# A nanobody against a helical surface of a Bacteroidota protein

The starting design is a 120-residue nanobody that sits against a largely helical surface of its target, a cytoplasmic protein from Bacteroidota, possibly one domain of it.

Target sequence: MNPDILKEIITTPMPYGKYKGVMIADLPSHYLEWFSTQGFPKGKLGMLLATTFEIKTNGLQEIIDNLKSLVVSD

Starting design: QLQLVESGGGLVQPGGSLRLSCEASGFTVGSAVMAWYRQAPGKQRELVAFIFTNGVTLYADSVKGRFTISRDNAKNTVYLQMNSLRPEDTAIYYCAKVGPGSGGKADYYWGKGTPVTVSS

This is the structural model for those sequences.
Amino acid sequence: MNPDILKEIITTPMPYGKYKGVMIADLPSHYLEWFSTQGFPKGKLGMLLATTFEIKTNGLQEIIDNLKSLVVSD
Amino acid sequence: QLQLVESGGGLVQPGGSLRLSCEASGFTVGSAVMAWYRQAPGKQRELVAFIFTNGVTLYADSVKGRFTISRDNAKNTVYLQMNSLRPEDTAIYYCAKVGPGSGGKADYYWGKGTPVTVSS
């Protein structure tokens, strides 16, 4: 069963780096921007990071906030 | 000049299916976050689905498993396949292009809408 990628951004901690342990959805925009200039990692982590970057740069933080509410109420 | 034209709406019985189309001009659908929203009479416009530039999709809980958003970059068109339709899905369906707006909020460019009625 393939989990919902968007739910994963709020439940997956960053596995390394300055923000290790911080949920990907909570990473600072400048950190995500750095990845966008250097290239996102391959695979699932890169997909989560790139999607989170796109959400934040398009002003769609309400999607993240909505998802957090749904996960809590599950 | 940006333009979004929805089509494919109509009257359908419960349990039926419709495919909505949103043909874009003035930009490439694959380069932007695209969305479907809907608005029922007397209600606020609500999210139905997003498709992000990397192909990731998001659905409102009320439509998960029944609706599928997709795009065809060659036709510059976004689709909403709606299956197992219910009377509660009755609304005007709007296609939208999403981009950064003022104050860190999204700016939406809306299509004209296509009406969908699900009734016996």

All structures and binding outcomes here are computed predictions, not laboratory measurements. Numbering runs sequentially along each chain, without an antibody scheme.

CDR2 supplies much of the interface. Binder F50 rests on target L60 and I63, F52 on target E54 and I55, V56 on target I5 and M47, and L58 on target L6 and I63. Binder T53 and N54 hydrogen-bond to target E54 and T51, respectively. From CDR1, V33 also meets target E54, while framework K64 forms a salt bridge with target D4. In CDR3, V98, P100 and A106 cover the target's turn from N58 to L60.

## The CDR2 face and its surroundings

Round 1 makes the replacement F52->R, at the binder ring lying against target E54 and I55. Once it is introduced, the nanobody is predicted to bind far more weakly. No reliable pose emerges. Arginine might seem a partner for glutamate, but it probably brings charge into a site suited to a nonpolar ring.

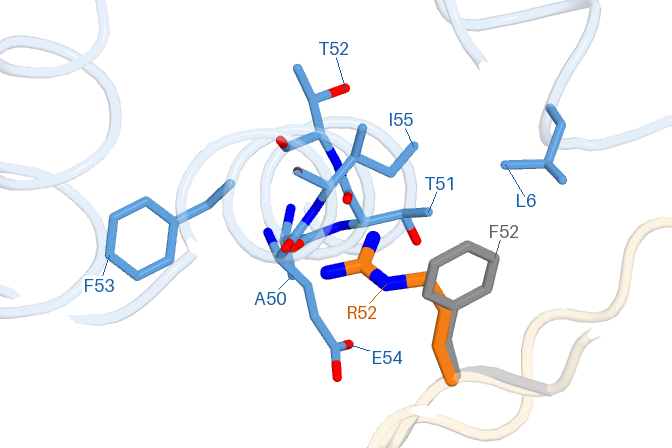
F52->R overlaid on the earlier pose near target E54 and I55, with the old side chain gray, the new one orange and target residues blue. Dashes in these pictures mark polar contacts in a single prediction; the description keeps to bonds found in a majority of the models.

Round 2 combines A32->G, at a position with no consistent target contact, and L58->Y, where leucine meets target L6 and I63. Compared with the incumbent, the best design so far, the pair is predicted to enhance affinity, and both are kept. Y58 retains those neighbours and reaches target L67, G32 grazes target E54, and binder V56 gains target T51. The ring plausibly covers more hydrophobic surface, though the replacements are not tested apart.

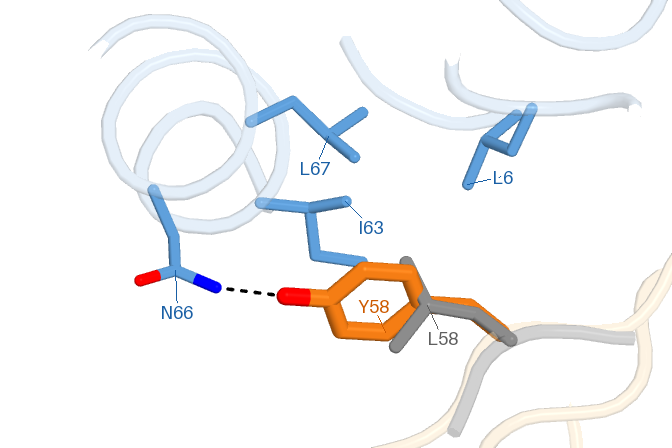
L58->Y beside target L6, I63, N66 and L67.

Round 3 pairs Y59->W with P100->K. The tyrosine has no stable partner, and the proline rests on target N58. The variant is modelled as a worse binder than the incumbent. W59 reaches target N2 and P3, and K100 lies against target T57, but binder V56 loses a contact with target L6. The added peripheral contacts may not repay that loss or the removal of a rigid proline.

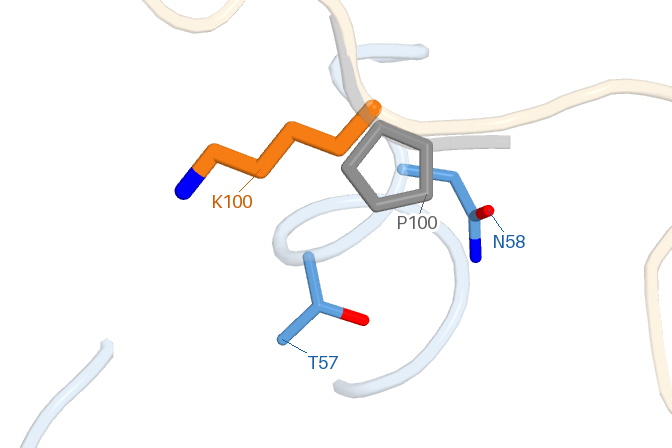
P100->K beside target T57 and N58.

## CDR3 position 99 and the central contacts

Round 4 tries G99->P, where glycine only brushes target N58. With proline in place, predicted binding becomes far weaker. The complex has no dependable pose. Proline restricts the backbone and removes its amide hydrogen, which may be incompatible with the shape CDR3 needs.

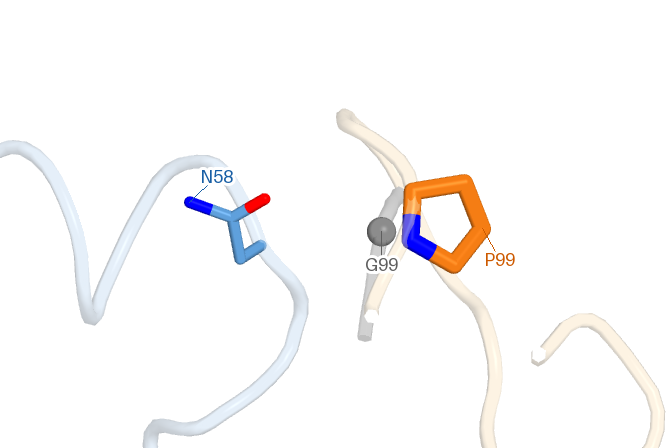
G99->P near target N58.

Round 5 makes F52->Y, at a ring that the incumbent sets among target L6, T51, E54 and I55. The replacement is predicted to reduce affinity sharply, and the binder cannot be placed with confidence. Since only a hydroxyl is added, the site probably lacks the room or the hydrogen-bond partner for it.

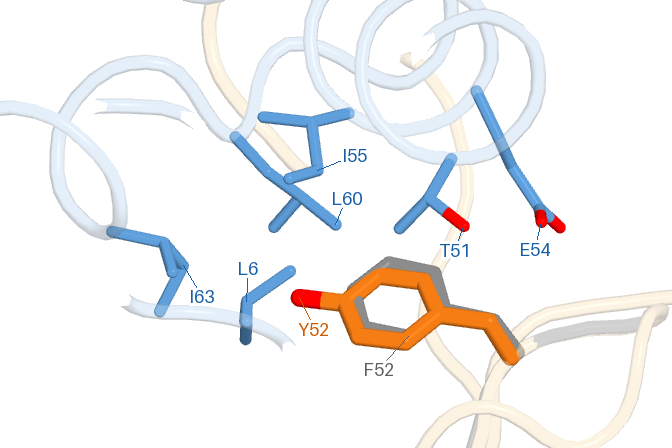
F52->Y among target L6, T51, E54, I55, L60 and I63.

Round 6 repeats F52->R, now alongside G32 and Y58, removing the same ring contacts. The variant is computed to be a far worse binder than the incumbent. Its pose is again uncertain, suggesting that the changed surroundings do not make a charge tolerable here.

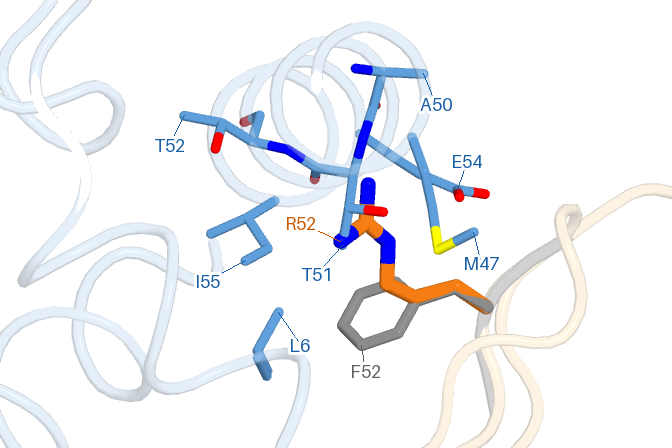
F52->R overlaid on the earlier pose, near target L6, T51, E54 and I55.

Round 7 combines V56->L and G99->H. The valine touches target I5, L6, M47 and T51, while the glycine skims target N58. Once both are introduced, the nanobody becomes a much tighter binder in prediction, and the new incumbent. L56 lies against target I5, M47 and T51, and H99 remains marginal. Binder N54 gains a hydrogen bond to the backbone of target M47, and binder A106 a backbone-to-backbone bond with target N58. The interface may seat better overall, but neither replacement can take sole credit.

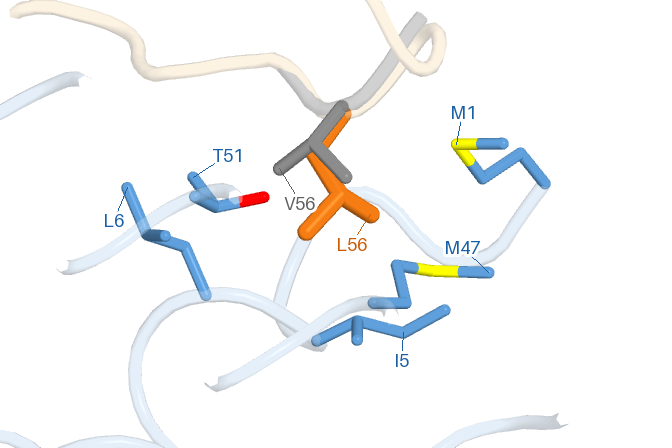
V56->L among target M1, I5, L6, M47 and T51.

Round 8 introduces G32->F and T53->N. The glycine grazes target E54, which the threonine lies against and hydrogen-bonds through backbone and side chain. Relative to the incumbent, the pair is predicted to reduce affinity. F32 adds no substantial contact, and N53 keeps the packing and backbone bond but lacks the side-chain bond. Loss of threonine's well-placed hydroxyl is a likely contributor.

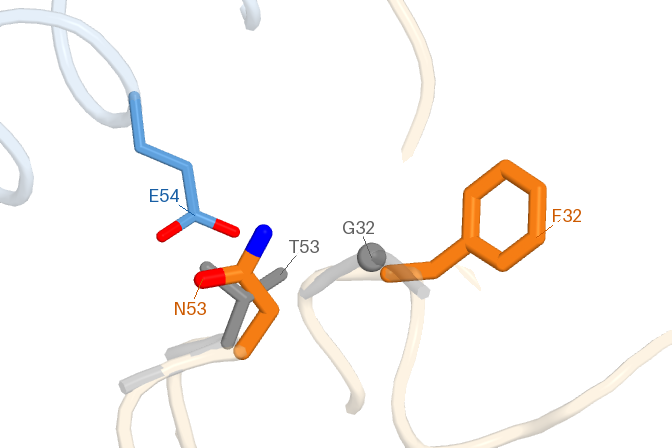
T53->N and G32->F around target E54.

Round 9 joins F52->T with L56->F. The old ring contacts target L6, T51, E54 and I55, and the leucine target I5, M47 and T51. The variant is expected to bind far worse than the incumbent. T52 retains only target E54, while F56 trades target M47 for L6. Binder A106 settles against target G59, but the hydrogen bonds gained in round 7 disappear. Threonine probably underfills the central site, and bulk at 56 does not compensate.

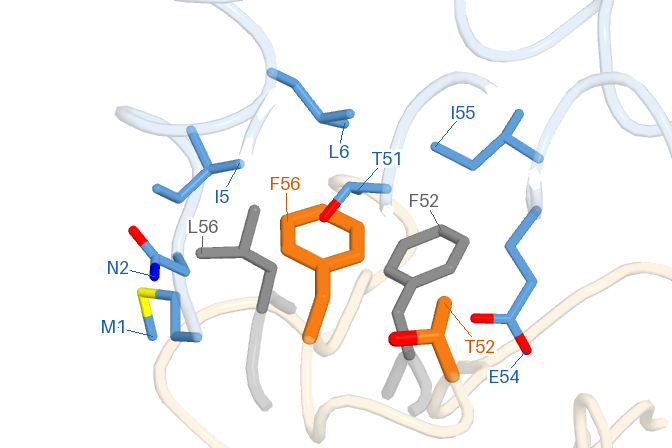
L56->F and F52->T near target I5, L6, T51, E54 and I55.

Round 10 makes H99->Q and K105->Y. Both old residues lightly touch target N58, and the lysine also target G59. With these replacements, modelled binding becomes weaker. The new side chains stay just as peripheral. Binder D61 gains target L70, but binder A106 loses its backbone bond to target N58. A shift in the loop is possible, though the contacts offer no clear explanation.

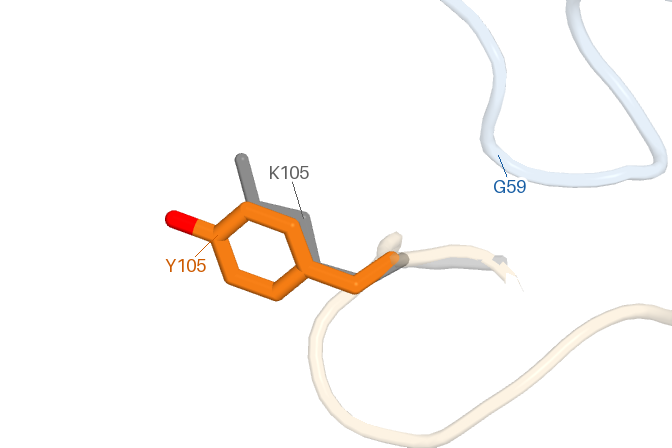
K105->Y near target G59.

## The hydrophobic patch and the CDR2 turn

Round 11 restores starting residues through L56->V and Y58->L. In the incumbent, L56 meets target I5, M47 and T51, and Y58 meets target L6, I63 and L67. The reversal is predicted to lower affinity. V56 falls short of target T51, and L58 of target L67. Binder F52 also loses target L6, and binder N54 its bond to target M47. The smaller side chains seem to support this face less well.

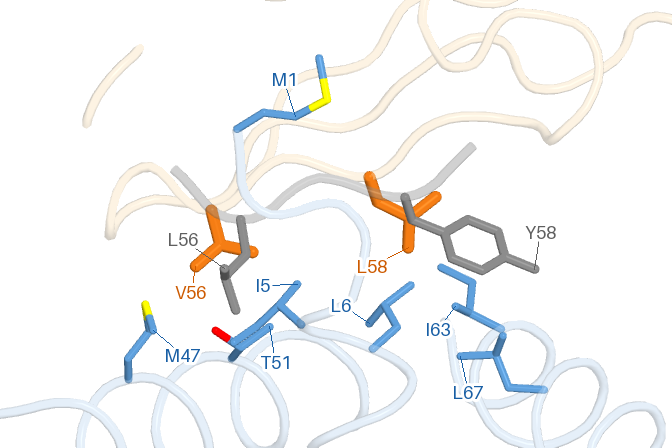
L56->V and Y58->L facing target I5, L6, M47, T51, I63 and L67.

Round 12 combines N54->P and Y58->T. The asparagine hydrogen-bonds to target T51 and the M47 backbone, while the tyrosine spans target L6, I63 and L67. The variant is predicted to be a far worse binder than the incumbent. P54 merely grazes target M1, and T58 keeps only target L6. Proline cannot donate hydrogen bonds and threonine lacks the ring's reach, so either could contribute.

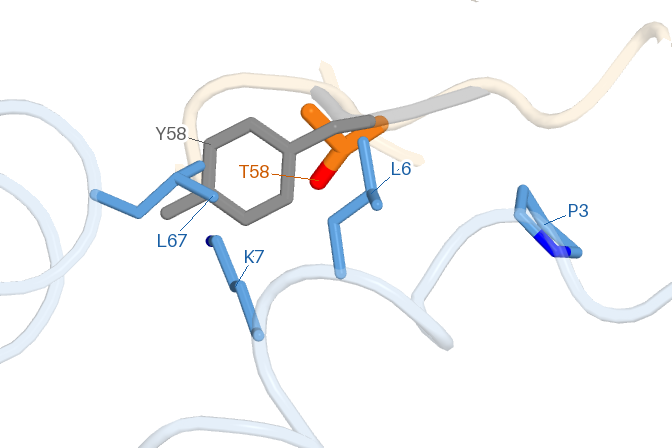
Y58->T near target P3, L6, K7 and L67, with the old binder overlaid on the new pose.

Round 13 pairs V33->A, where valine leans on target E54, with G55->A, where glycine has no lasting target contact. Once both are made, computed binding becomes much weaker. A33 scarcely reaches target E54, and A55 finds no partner. Binder T53 loses its packing against target E54, N54 its bond to target M47, and K64 its salt bridge. The valine may help seat the glutamate, or the CDR2 turn may need glycine's backbone freedom.

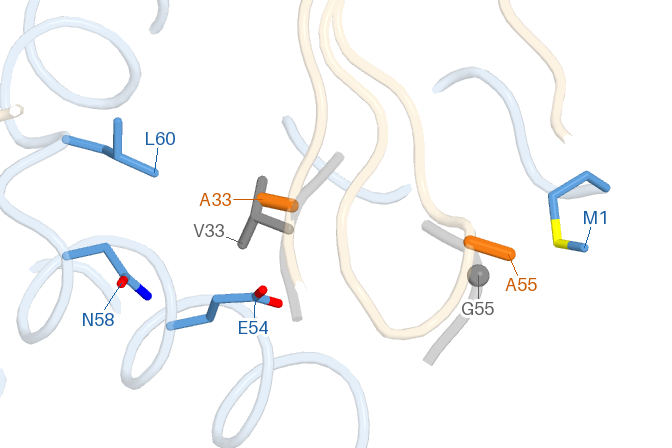
V33->A and G55->A with target M1, E54, N58 and L60.

Round 14 makes Y58->I alone, at the ring covering target L6, I63 and L67. Compared with the incumbent, it is predicted to reduce affinity greatly. I58 misses target L67, binder F52 loses target L6 and T51, and binder N54 loses its bond to target M47. Hydrophobicity alone appears insufficient, and tyrosine's length and flat shape may help position the rest of CDR2.

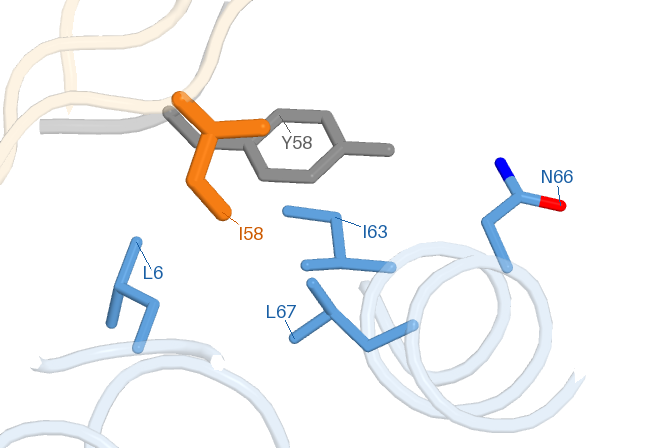
Y58->I beside target L6, I63, N66 and L67.

## Polar contacts and neighbouring side chains

Round 15 couples T53->N with G104->Q. The threonine holds target E54 by packing and hydrogen bonds, while the glycine brushes target G59. The variant is modelled as a far worse binder than the incumbent. N53 keeps only the backbone bond, and Q104 stays marginal. Binder A106 gains packing against target G59, but N54 loses its bond to target M47. As in round 8, the threonine hydroxyl is implicated without being isolated.

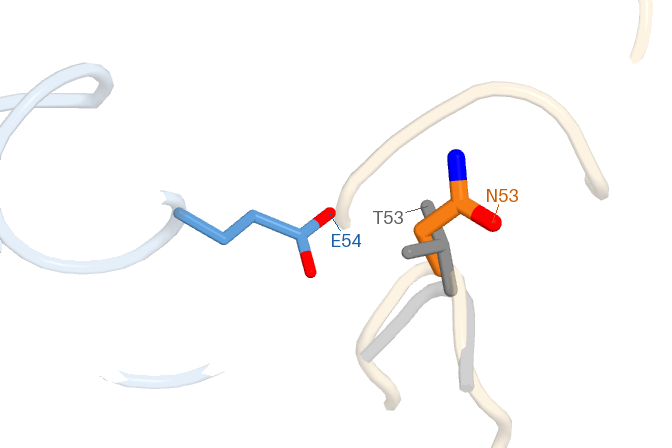
T53->N beside target E54.

Round 16 tries Y108->V, at a CDR3 residue in only glancing contact with target L60. With valine there, the nanobody is expected to bind far more weakly. V108 has no persistent target contact. Binder A106 leaves target L60, N54 loses its bond to target M47, and the K64 salt bridge opens. Such scattered losses suggest that the tyrosine supports the binder's own shape.

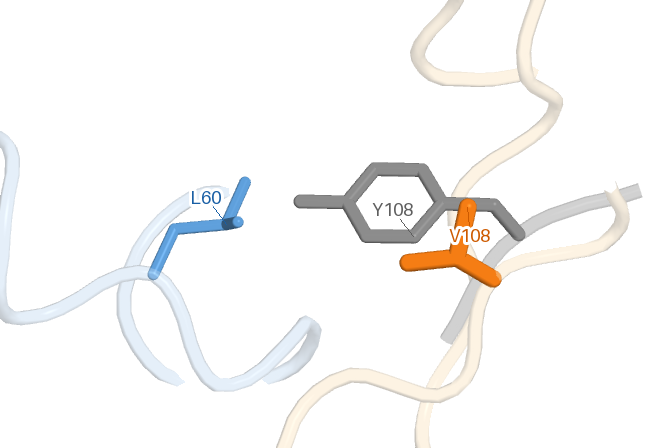
Y108->V near target L60.

Round 17 makes N54->T, where asparagine hydrogen-bonds to target T51 and the M47 backbone. The replacement is predicted to enhance affinity over the incumbent and is carried forward. T54 gives up the backbone bond, keeps the bond to target T51, and nestles against target M47, A50 and T51. Binder L56 also gains target L6. Threonine probably suits this partly nonpolar site by offering a methyl group beside its hydroxyl.

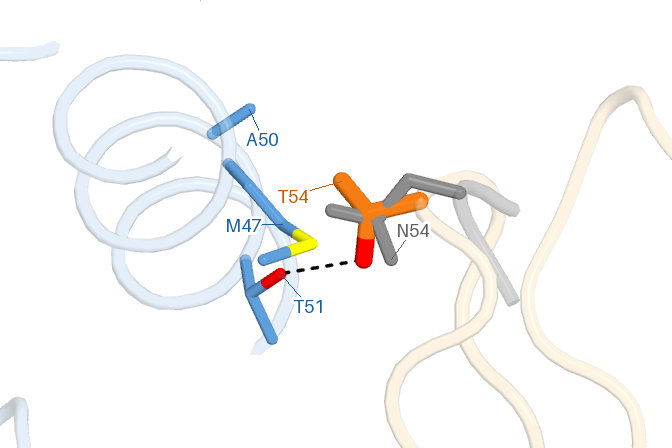
N54->T against target M47, A50 and T51.

Round 18 introduces H99->S, where histidine just reaches target N58. The variant is predicted to be about as good a binder as the incumbent, which stays in place. S99 is similarly marginal. Binder V98 loses target N58, and A106 loses its bond to target G59 and its contact with target L60. The contacts do not explain why these losses are tolerated, but the histidine ring appears dispensable.

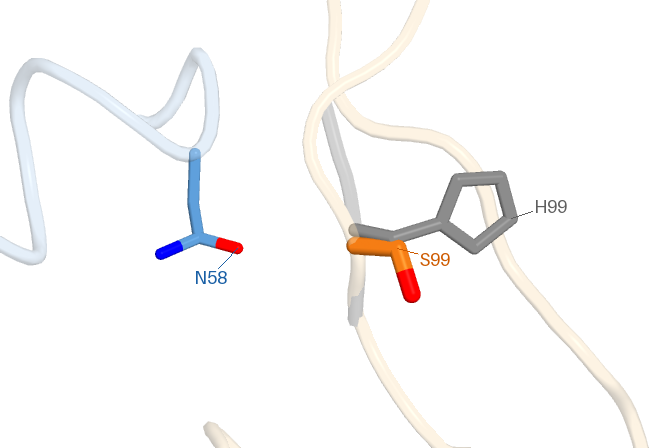
H99->S near target N58.

Round 19 combines V33->Y and F50->L. The valine touches target E54, and the phenylalanine target L60 and I63. Once both are introduced, predicted binding becomes far weaker. No trustworthy pose is available to distinguish possible crowding at 33 from lost aromatic packing at 50.

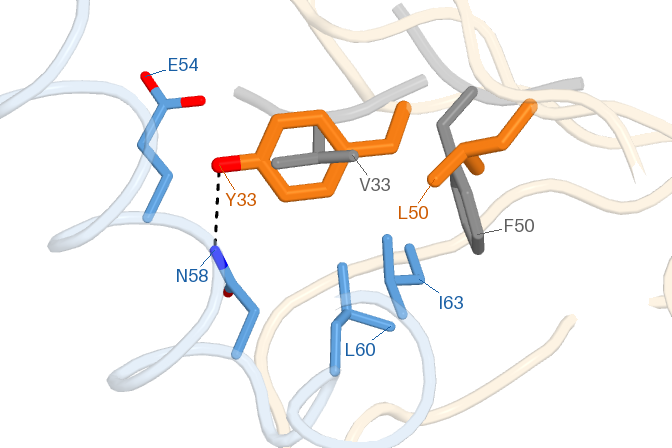
V33->Y and F50->L with target E54, N58, L60 and I63.

## The assembled interface

The best design overall is the incumbent from round 17, carrying A32->G, N54->T, V56->L, L58->Y and G99->H. It is predicted to bind far better than the start, with a confidently modelled interface.

Final sequence: QLQLVESGGGLVQPGGSLRLSCEASGFTVGSGVMAWYRQAPGKQRELVAFIFTTGLTYYADSVKGRFTISRDNAKNTVYLQMNSLRPEDTAIYYCAKVHPGSGGKADYYWGKGTPVTVSS

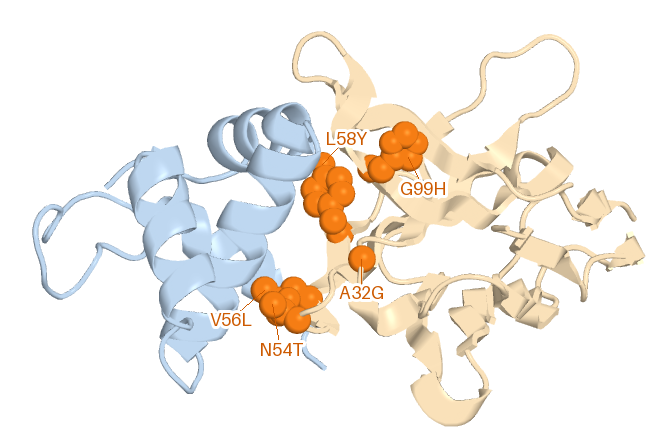
The final complex, with the target pale blue, the binder pale orange and side chains that differ from the start as orange spheres.

The predictions favor a closely fitted hydrophobic CDR2 face. Binder position 52 calls for phenylalanine against target T51, E54 and I55. Position 58 does best with tyrosine, which spans target L6, I63 and L67 and, in the final model, hydrogen-bonds to target N66. Binder F50 and L56 complete the nonpolar surface, though their separate contributions are untested.

Beside this face, the predictions favor compact hydroxyl-bearing residues: threonine at binder 54 for target T51, and probably at 53 for target E54. The preferred design also keeps V33 against target E54, K64 paired with target D4, and V98 and A106 along the target's turn from N58 to L60. Binder position 99 accepts histidine or serine.

The changes to avoid, on these predictions, are charged or polar groups at binder 52, shorter side chains at 58, proline at 99, and trimming Y108 to valine, however little that tyrosine touches the target.